Binder design against a DUF3842 family protein

The binder covers a surface made of an exposed strand edge and the helices and loops beside it, where hydrophobic side chains lie among charged ones. The target is a DUF3842 family protein from a Tissierellia bacterium, possibly a single domain of it, and the binder is a 94-residue miniprotein. All structures and binding effects here are model predictions, and experiments might show otherwise.

Target: MKTILVIDGQGGRLGSELVEKLLKLEEEFELIGIGTNSLATQAMIKAGCNMCATGENPVVFNSKTADLIIGPIGIVIANSLLGEITPNMARAVGESPGKKILIPINKCDNFVIAAQTHNFKDLIDMAIEKVKQELA

Starting binder: GRRRRLTLTLFRRDGRPVLHALAADGEVLSATLSEAIARDFLDRPSDFLRERGFRVTSNPVEVIGDTPFVVVSAVAEDPDDDITADLRRRFPLS

A model of the two together, with the target as the first chain:
């Protein structure tokens, strides 16, 4: 049984979309949703994630044993998401033995992703397809 | 020998390639690379680092789409006591 860790921040839009699509997969897995803030956590709970937590320590703790870690590209960049991603969070995710599936969402502030030819919905579908490949 | 564990990240910020180095006690380097150096690192991350005295301990990473990005776990071997100064010597920064 593989464990999939979804990490998101800010409004939780990416995390909730990932949770909705992951829960429709036929493959078996454990799903953990962690928000950097309570709004992001609540968005994932509302999308159907039953195992959720908020904050730095849940990211650090759960990154150690996750088989897959999915989230915006900023979860491995210290002080991204306007500081919601702490250095401890970024390090824990980057050092995790789990596979990181990072989604290049153009968020505000000091992180600029090169021009994307894929819209938000396509990026999510691509991420879900990678998850299916890892679960097979 | 002495060793320092680092997470090294290459990404673009405001159109410029930025190298981040993150150690256990926080960020120890944030600097702009030249386009040529950044391209070299992006094209062959493990070999690029090994040539500069790192032992690569990379974990699997998938960046969705075609976004240029590197995140690599590595150990700096035989670093100077001042890790930031040591890292600046390993990467031709300007």
């Amino acid at each position: 049984m593989k464990t999939i860790l979804v990490i998101d921040g800010q409004g939780g839009r990416l995390g909730s979309e990932l949770v909705e699509k992951l829960l429709k997969l036929e493959e078996e897995f454990e799903l953990i949703g962690i928000g950097t803030n309570s709004l992001a956590t609540q968005a994932m709970i509302k999308a159907g994630c039953n195992m959720c937590a908020t904050g730095e320590n849940p990211v650090v703790f759960n990154s150690k044993t996750a088989d897959l870690i999915i989230g915006p590209i900023g979860i491995v960049i210290a002080n991204s998401l306007l500081g919601e991603i702490t250095p401890n969070m970024a390090r824990a995710v980057g050092e995790s033995p789990g596979k990181k599936i990072l989604i290049p969402i153009n968020k505000c502030d000091n992180f600029v992703i090169a021009a994307q030819t894929h819209n938000f919905k396509d990026l999510i579908d691509m991420a879900i397809e990678k998850v299916k490949q890892e679960l097979a | 020998g002495r060793r320092r564990r680092l997470t090294l990240t290459l990404f673009r910020r405001d159109g410029r390639p930025v190298l981040h180095a993150l150690a256990a006690d926080g960020e120890v380097l944030s600097a702009t690379l030249s386009e040529a150096i950044a391209r070299d690192f992006l094209d062959r991350p493990s070999d690029f680092l090994r040539e500069r005295g790192f032992r690569v301990t990379s974990n699997p990473v998938e960046v969705i789409g075609d976004t240029p990005f590197v995140v690599v776990s590595a150990v700096a071997e035989d670093p100077d006591d001042d890790i930031t100064a040591d890292l600046r010597r390993r990467f031709p920064l300007s």

Each mutant makes one swap in the template, the best design up to that point.

Mutant 1. F11->S, in the binder's first strand, sharply decreases predicted affinity. F11 rests against target I77 and F111, whereas the serine mutant cannot be placed reliably on the target. A small hydroxyl side chain probably cannot replace the ring on this hydrophobic patch.

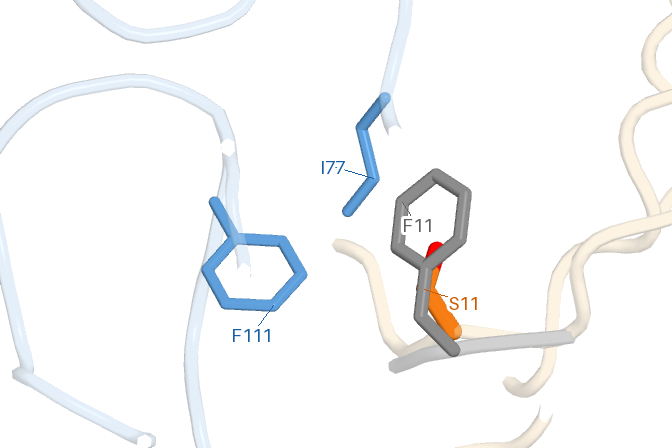
F11->S overlaid on the template's pose near target I77 and F111, with the old side chain gray, the new one orange and target residues blue. Throughout, dashed lines are the polar contacts of just the one model drawn; the text goes by what most predictions agree on, which may be fewer bonds.

Mutant 2. With P68->A, in a binder loop, computed binding goes far down. Proline only grazes target A114, and alanine makes no lasting contact. Binder H20 and V63 gain contacts, but neighboring F69 loses target I77. The rigid proline may matter mainly for shaping the loop that presents F69.

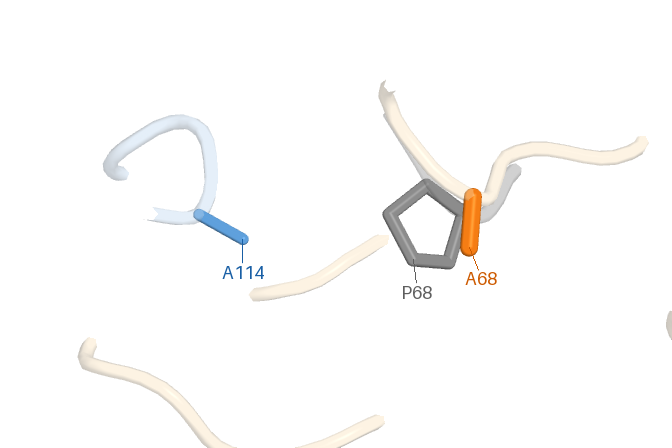
P68->A beside target A114.

Mutant 3. F69->I, in the same loop, ranks much lower. The phenylalanine nestles among target I73, V76, I77 and L102; isoleucine keeps only I73 and adds I113. Hydrophobic character alone seems insufficient without the breadth of the ring.

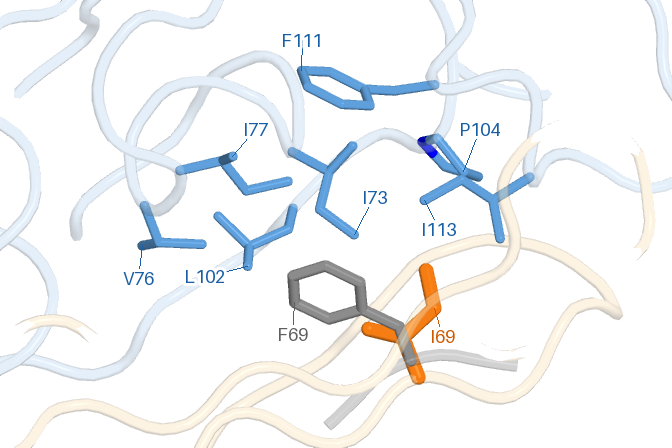
F69->I among target I73, V76, I77, L102 and I113.

Mutant 4. The swap L22->A, in the binder's second strand, makes the modelled interface deteriorate. Leucine touches target A78, P87, A90 and R91, and alanine holds on to none of them. A methyl group is presumably too short to reach.

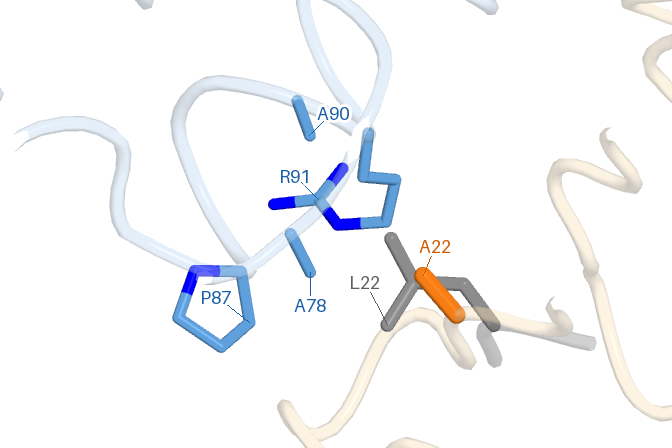
L22->A with target A78, P87, A90 and R91.

Mutant 5. F69->R brings a large decrease in predicted affinity. The ring's contacts with target I73, V76, I77 and L102 give way to an uncertain binding position. Burying a charge there is likely costly, and both swaps at this site suggest a need for a broad, nonpolar side chain.

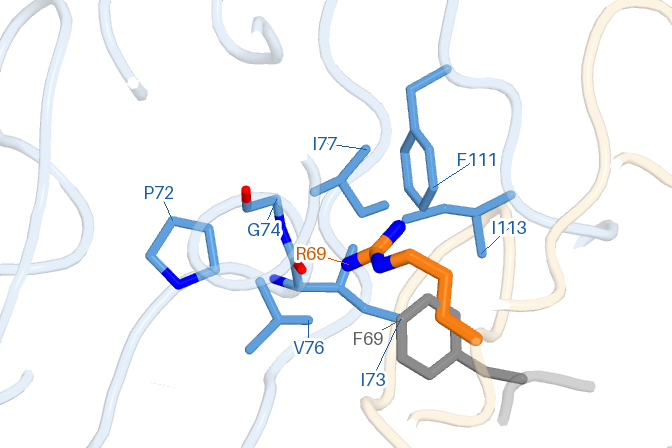
F69->R overlaid on the template's pose, near target I73, V76, I77 and F111.

Mutant 6. For T7->Q, in the first strand, computed binding goes up. Threonine only brushes target R91 and E95, while glutamine hydrogen-bonds to the backbone of target V76 and A90. Reaching these groups appears to outweigh the loss of binder S73's hydrogen bond to target G94. This mutant becomes the template.

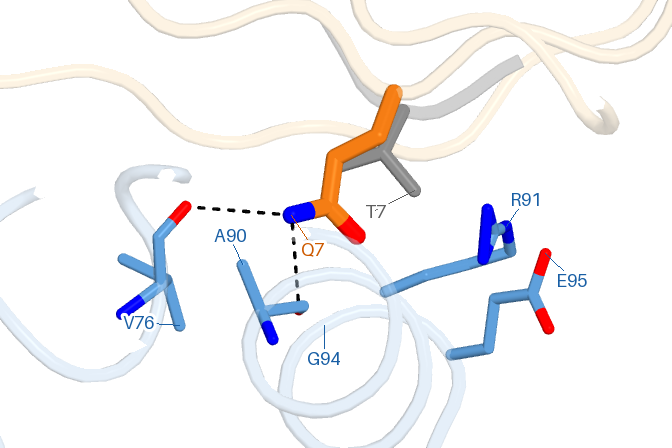
T7->Q with target V76, A90, R91, G94 and E95.

Mutant 7. R55->S, in the fourth strand, improves the modelled interface. Neither residue is in sustained contact with the target, so any effect is probably indirect. Binder H20 now meets target A78, binder N59 hydrogen-bonds to the backbone of target E95, and binder P60 touches target K99, while binder T9 leaves target I77. The template now carries Q7 and S55.

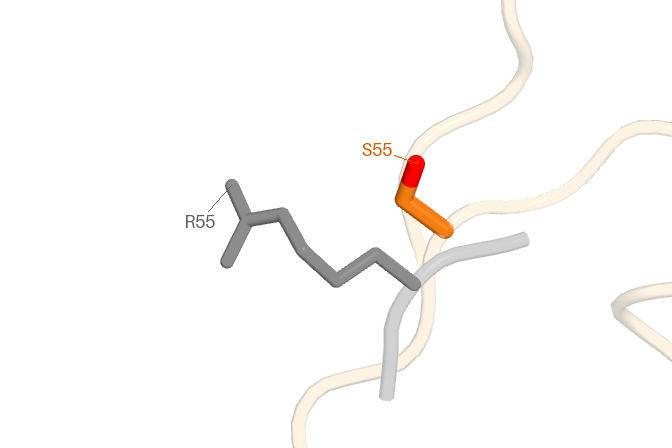
R55->S, with no target residue near enough to draw.

Mutant 8. Predicted affinity decreases with N59->R, in the loop before the binder's fifth strand. Asparagine's hydrogen bond to the backbone of target E95 goes, and arginine finds no stable partner. Binder P60 also loses target K99 and its backbone bond to target K100, suggesting that the longer side chain unsettles the loop.

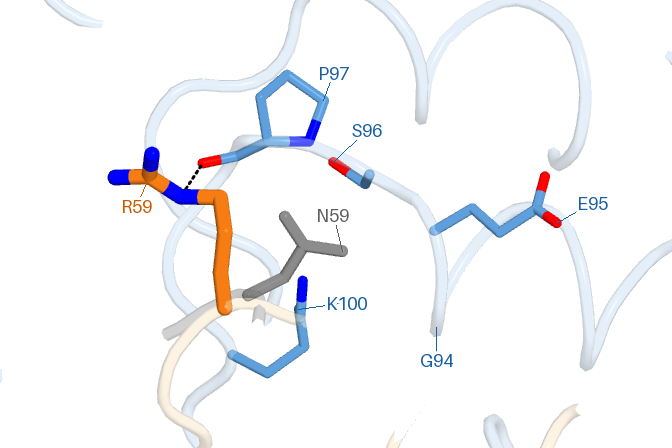
N59->R near target E95, S96, P97 and K100.

Mutant 9. G26->D, in the third strand, leaves computed binding about level. Glycine skims target P87 and R91; aspartate leans on P87 and forms a salt bridge with R91. The ion pair may only repay the cost of shedding water. The template keeps glycine.

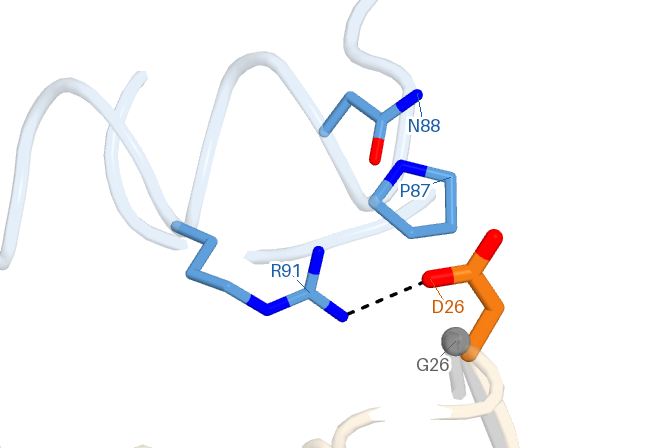
G26->D with target P87, N88 and R91.

Mutant 10. V71->L, in the sixth strand, ranks about the same. Leucine retains valine's contact with target V76 and adds G94. Binder Q7 and L22 gain contacts too, but binder N59 loses its hydrogen bond and F69 loses target I77. The gains and losses may cancel, and valine stays.

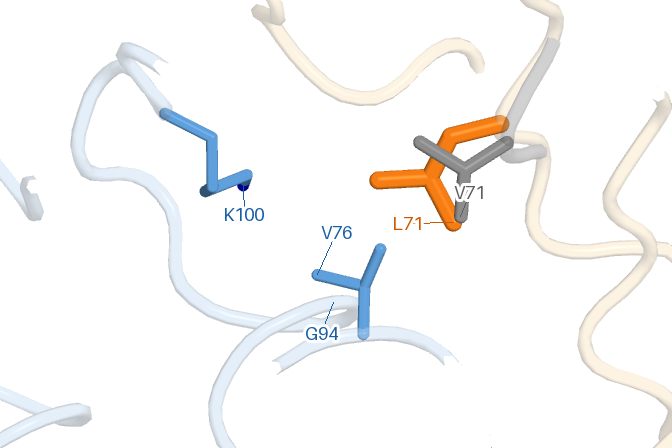
V71->L with target V76, G94 and K100.

Mutant 11. With I64->E, just after the fifth strand, the modelled interface deteriorates severely. Isoleucine sits among target I101, L123, M126 and A127 and makes a backbone hydrogen bond with target L102. Glutamate gives all this up for a salt bridge to target K130, apparently poor compensation for vacating a hydrophobic pocket.

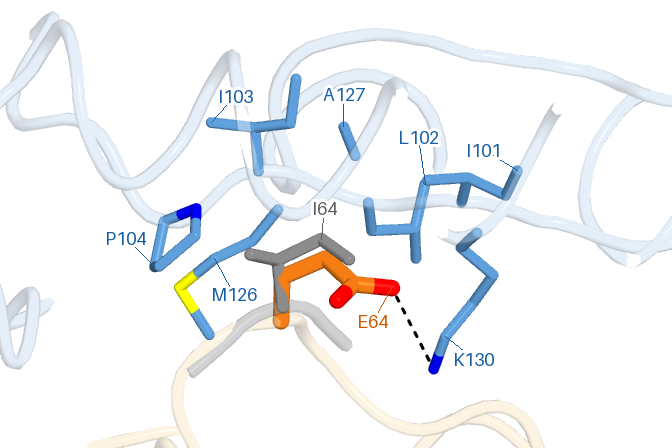
I64->E near target I101, L102, M126, A127 and K130.

Mutant 12. Q7->S sends computed binding steeply down. Serine touches target R91 but loses both hydrogen bonds, to the backbone of target V76 and A90, and several contacts shift elsewhere. Like the original threonine, it is polar but seemingly too short to reach those groups.

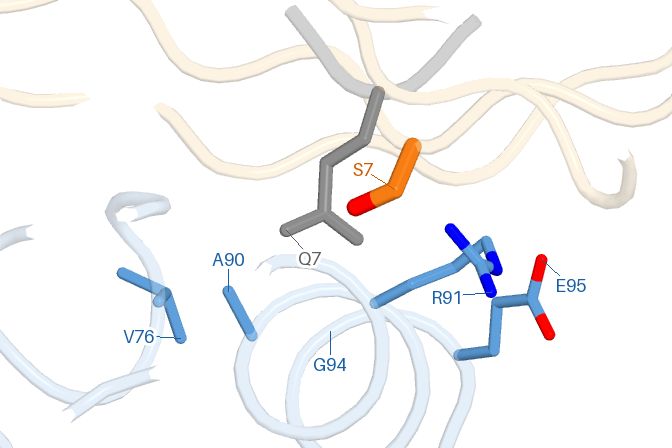
Q7->S with target V76, A90 and R91.

Mutant 13. D43->R, in the binder's first helix, leaves predicted affinity essentially unchanged. Neither side chain engages the target, which probably explains why the charge reversal is tolerated. Binder N59 still touches target E95, though without its hydrogen bond. The swap is not kept.

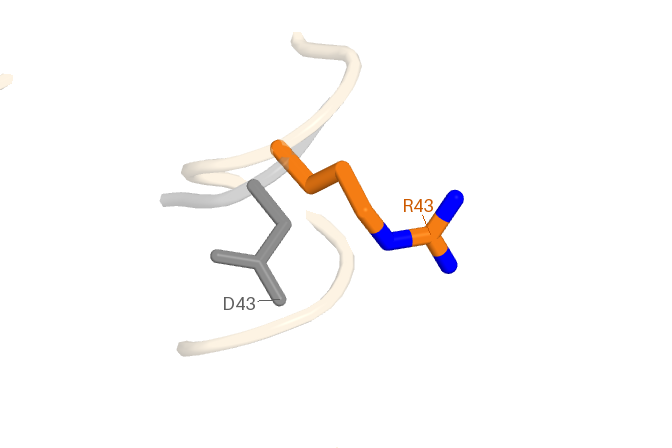
D43->R, with no target residue within drawing range.

Mutant 14. V61->E, in the fifth strand, ranks far lower. Valine lies against target K100 and L102; glutamate forms a salt bridge with K100 but abandons L102. Binder H20, N59 and P60 lose contacts as well. Nonpolar cover over the target's strand seems worth more than the charge pair.

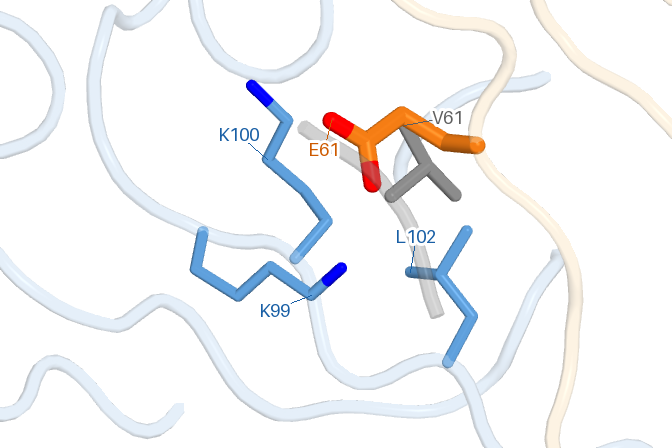
V61->E with target K99, K100 and L102.

Mutant 15. Predicted affinity decreases greatly with P60->V, at the entry to that strand. Proline touches target K99 and makes a backbone hydrogen bond with target K100. Valine keeps neither, and binder N59's hydrogen bond also goes. The proline ring may hold the backbone in position for strand pairing.

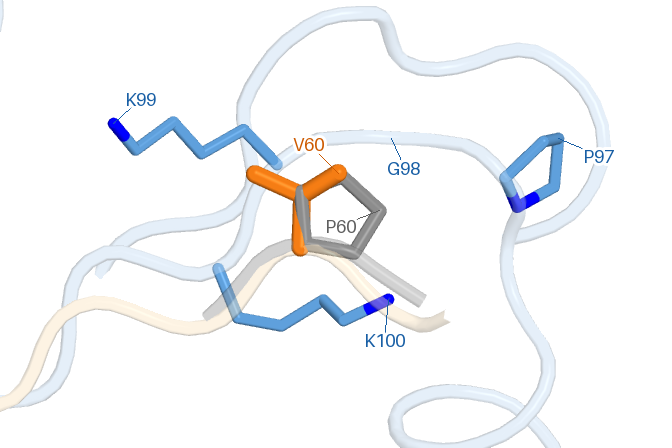
P60->V near target P97, G98, K99 and K100.

Mutant 16. Under N59->E, computed binding goes down. As with arginine, the hydrogen bond to target E95 disappears, along with binder P60's hold on target K99 and K100. Since either charge does this, and mutants 10 and 13 tolerate losing the E95 bond, asparagine's main role may be to position P60.

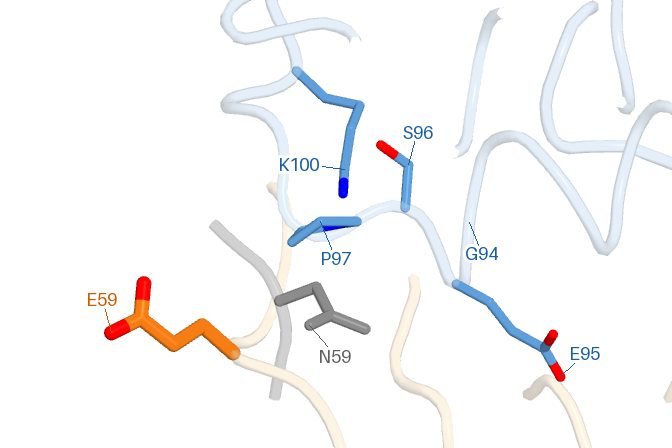
N59->E near target E95, S96, P97 and K100.

Mutant 17. G65->L, in the loop after the fifth strand, ranks lower. Glycine makes only glancing contact with target Q116, H118 and M126, whereas leucine settles against target A115, H118, L123 and M126. Binder E62 and I64 gain contacts too, but H20, N59 and P60 lose some. The added bulk may shift the binder at the expense of those other sites.

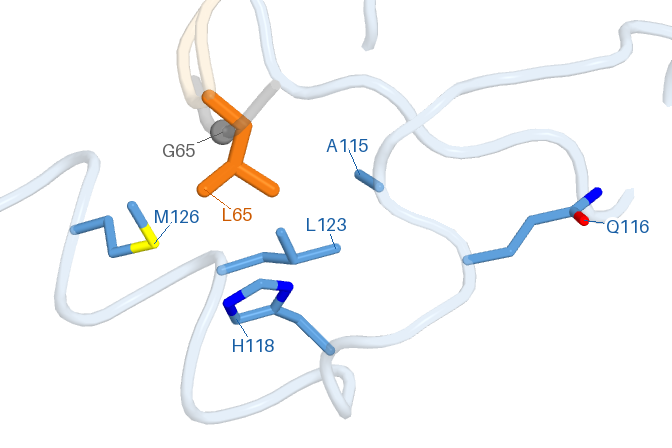
G65->L with target A115, Q116, H118, L123 and M126.

Mutant 18. The modelled interface deteriorates with E62->D, in the fifth strand. Glutamate forms salt bridges with both target K99 and K130. Aspartate preserves the backbone bonds to target K100 and L102, but keeps only the K99 bridge and lies near the like charge of target E134. It is probably too short to serve both lysines.

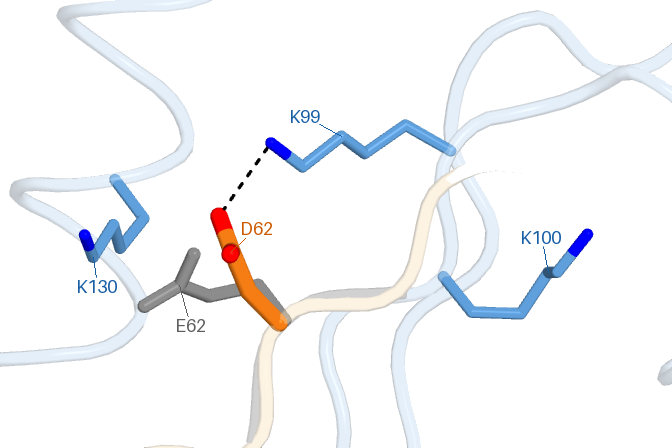
E62->D with target K99, K100 and K130.

Mutant 19. P60->E decreases predicted affinity by a wide margin. Proline's contacts with target K99 and K100 are replaced by a complex too uncertain to interpret, even with these lysines on offer to an acidic residue. As with valine, losing proline's backbone constraint is a plausible cause.

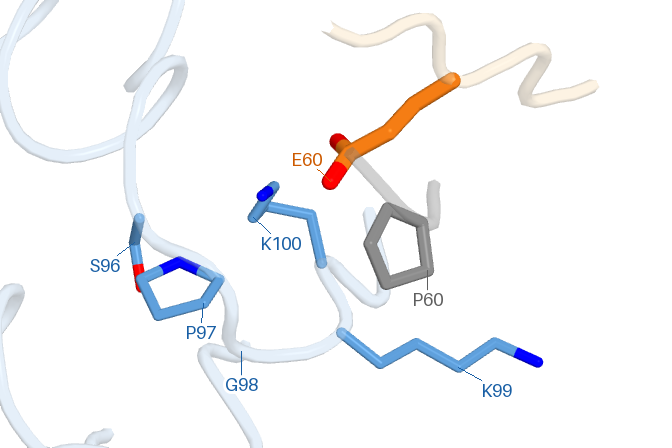
P60->E overlaid on the template's pose, near target P97, G98, K99 and K100.

The best design overall is mutant 7, carrying T7->Q and R55->S. It ranks far higher than the start, and its interface is predicted with confidence.

Final binder: GRRRRLQLTLFRRDGRPVLHALAADGEVLSATLSEAIARDFLDRPSDFLRERGFSVTSNPVEVIGDTPFVVVSAVAEDPDDDITADLRRRFPLS

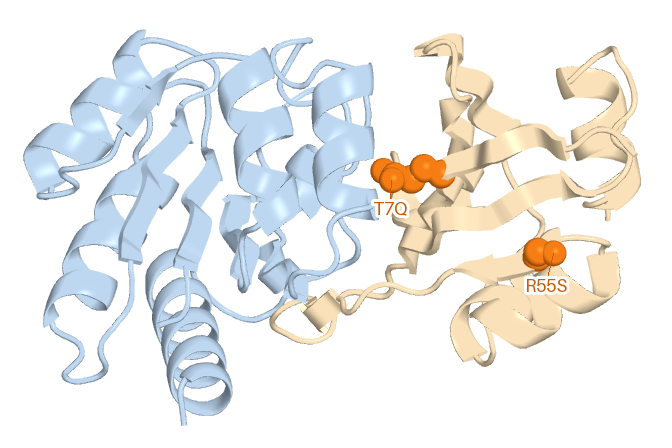
The whole final complex, with the target pale blue, the binder pale orange and the side chains changed from the start as orange spheres.

Against this target, the predictions favor a binder strand whose backbone pairs with target K100 and L102. Along that stretch they favor asparagine at binder position 59, rigid proline at 60, nonpolar valine at 61, a glutamate long enough to reach target K99 and K130 at 62, and isoleucine at 64 for the pocket formed by target I101, L123, M126 and A127. The following loop does better with glycine at 65 and proline at 68.

The target's hydrophobic patch around I73, V76, I77 and F111 is best served by the rings of binder F11 and F69, and its P87 region by a side chain with the reach of binder L22. Binder position 7 favors a long amide that can bond to the target's backbone, and serine is preferred to arginine at 55, away from the interface.

The models argue against shortening the anchoring side chains, replacing either loop proline, or trading hydrophobic contact for a salt bridge. Extra contacts alone, as at binder positions 26, 65 and 71, bring no predicted gain.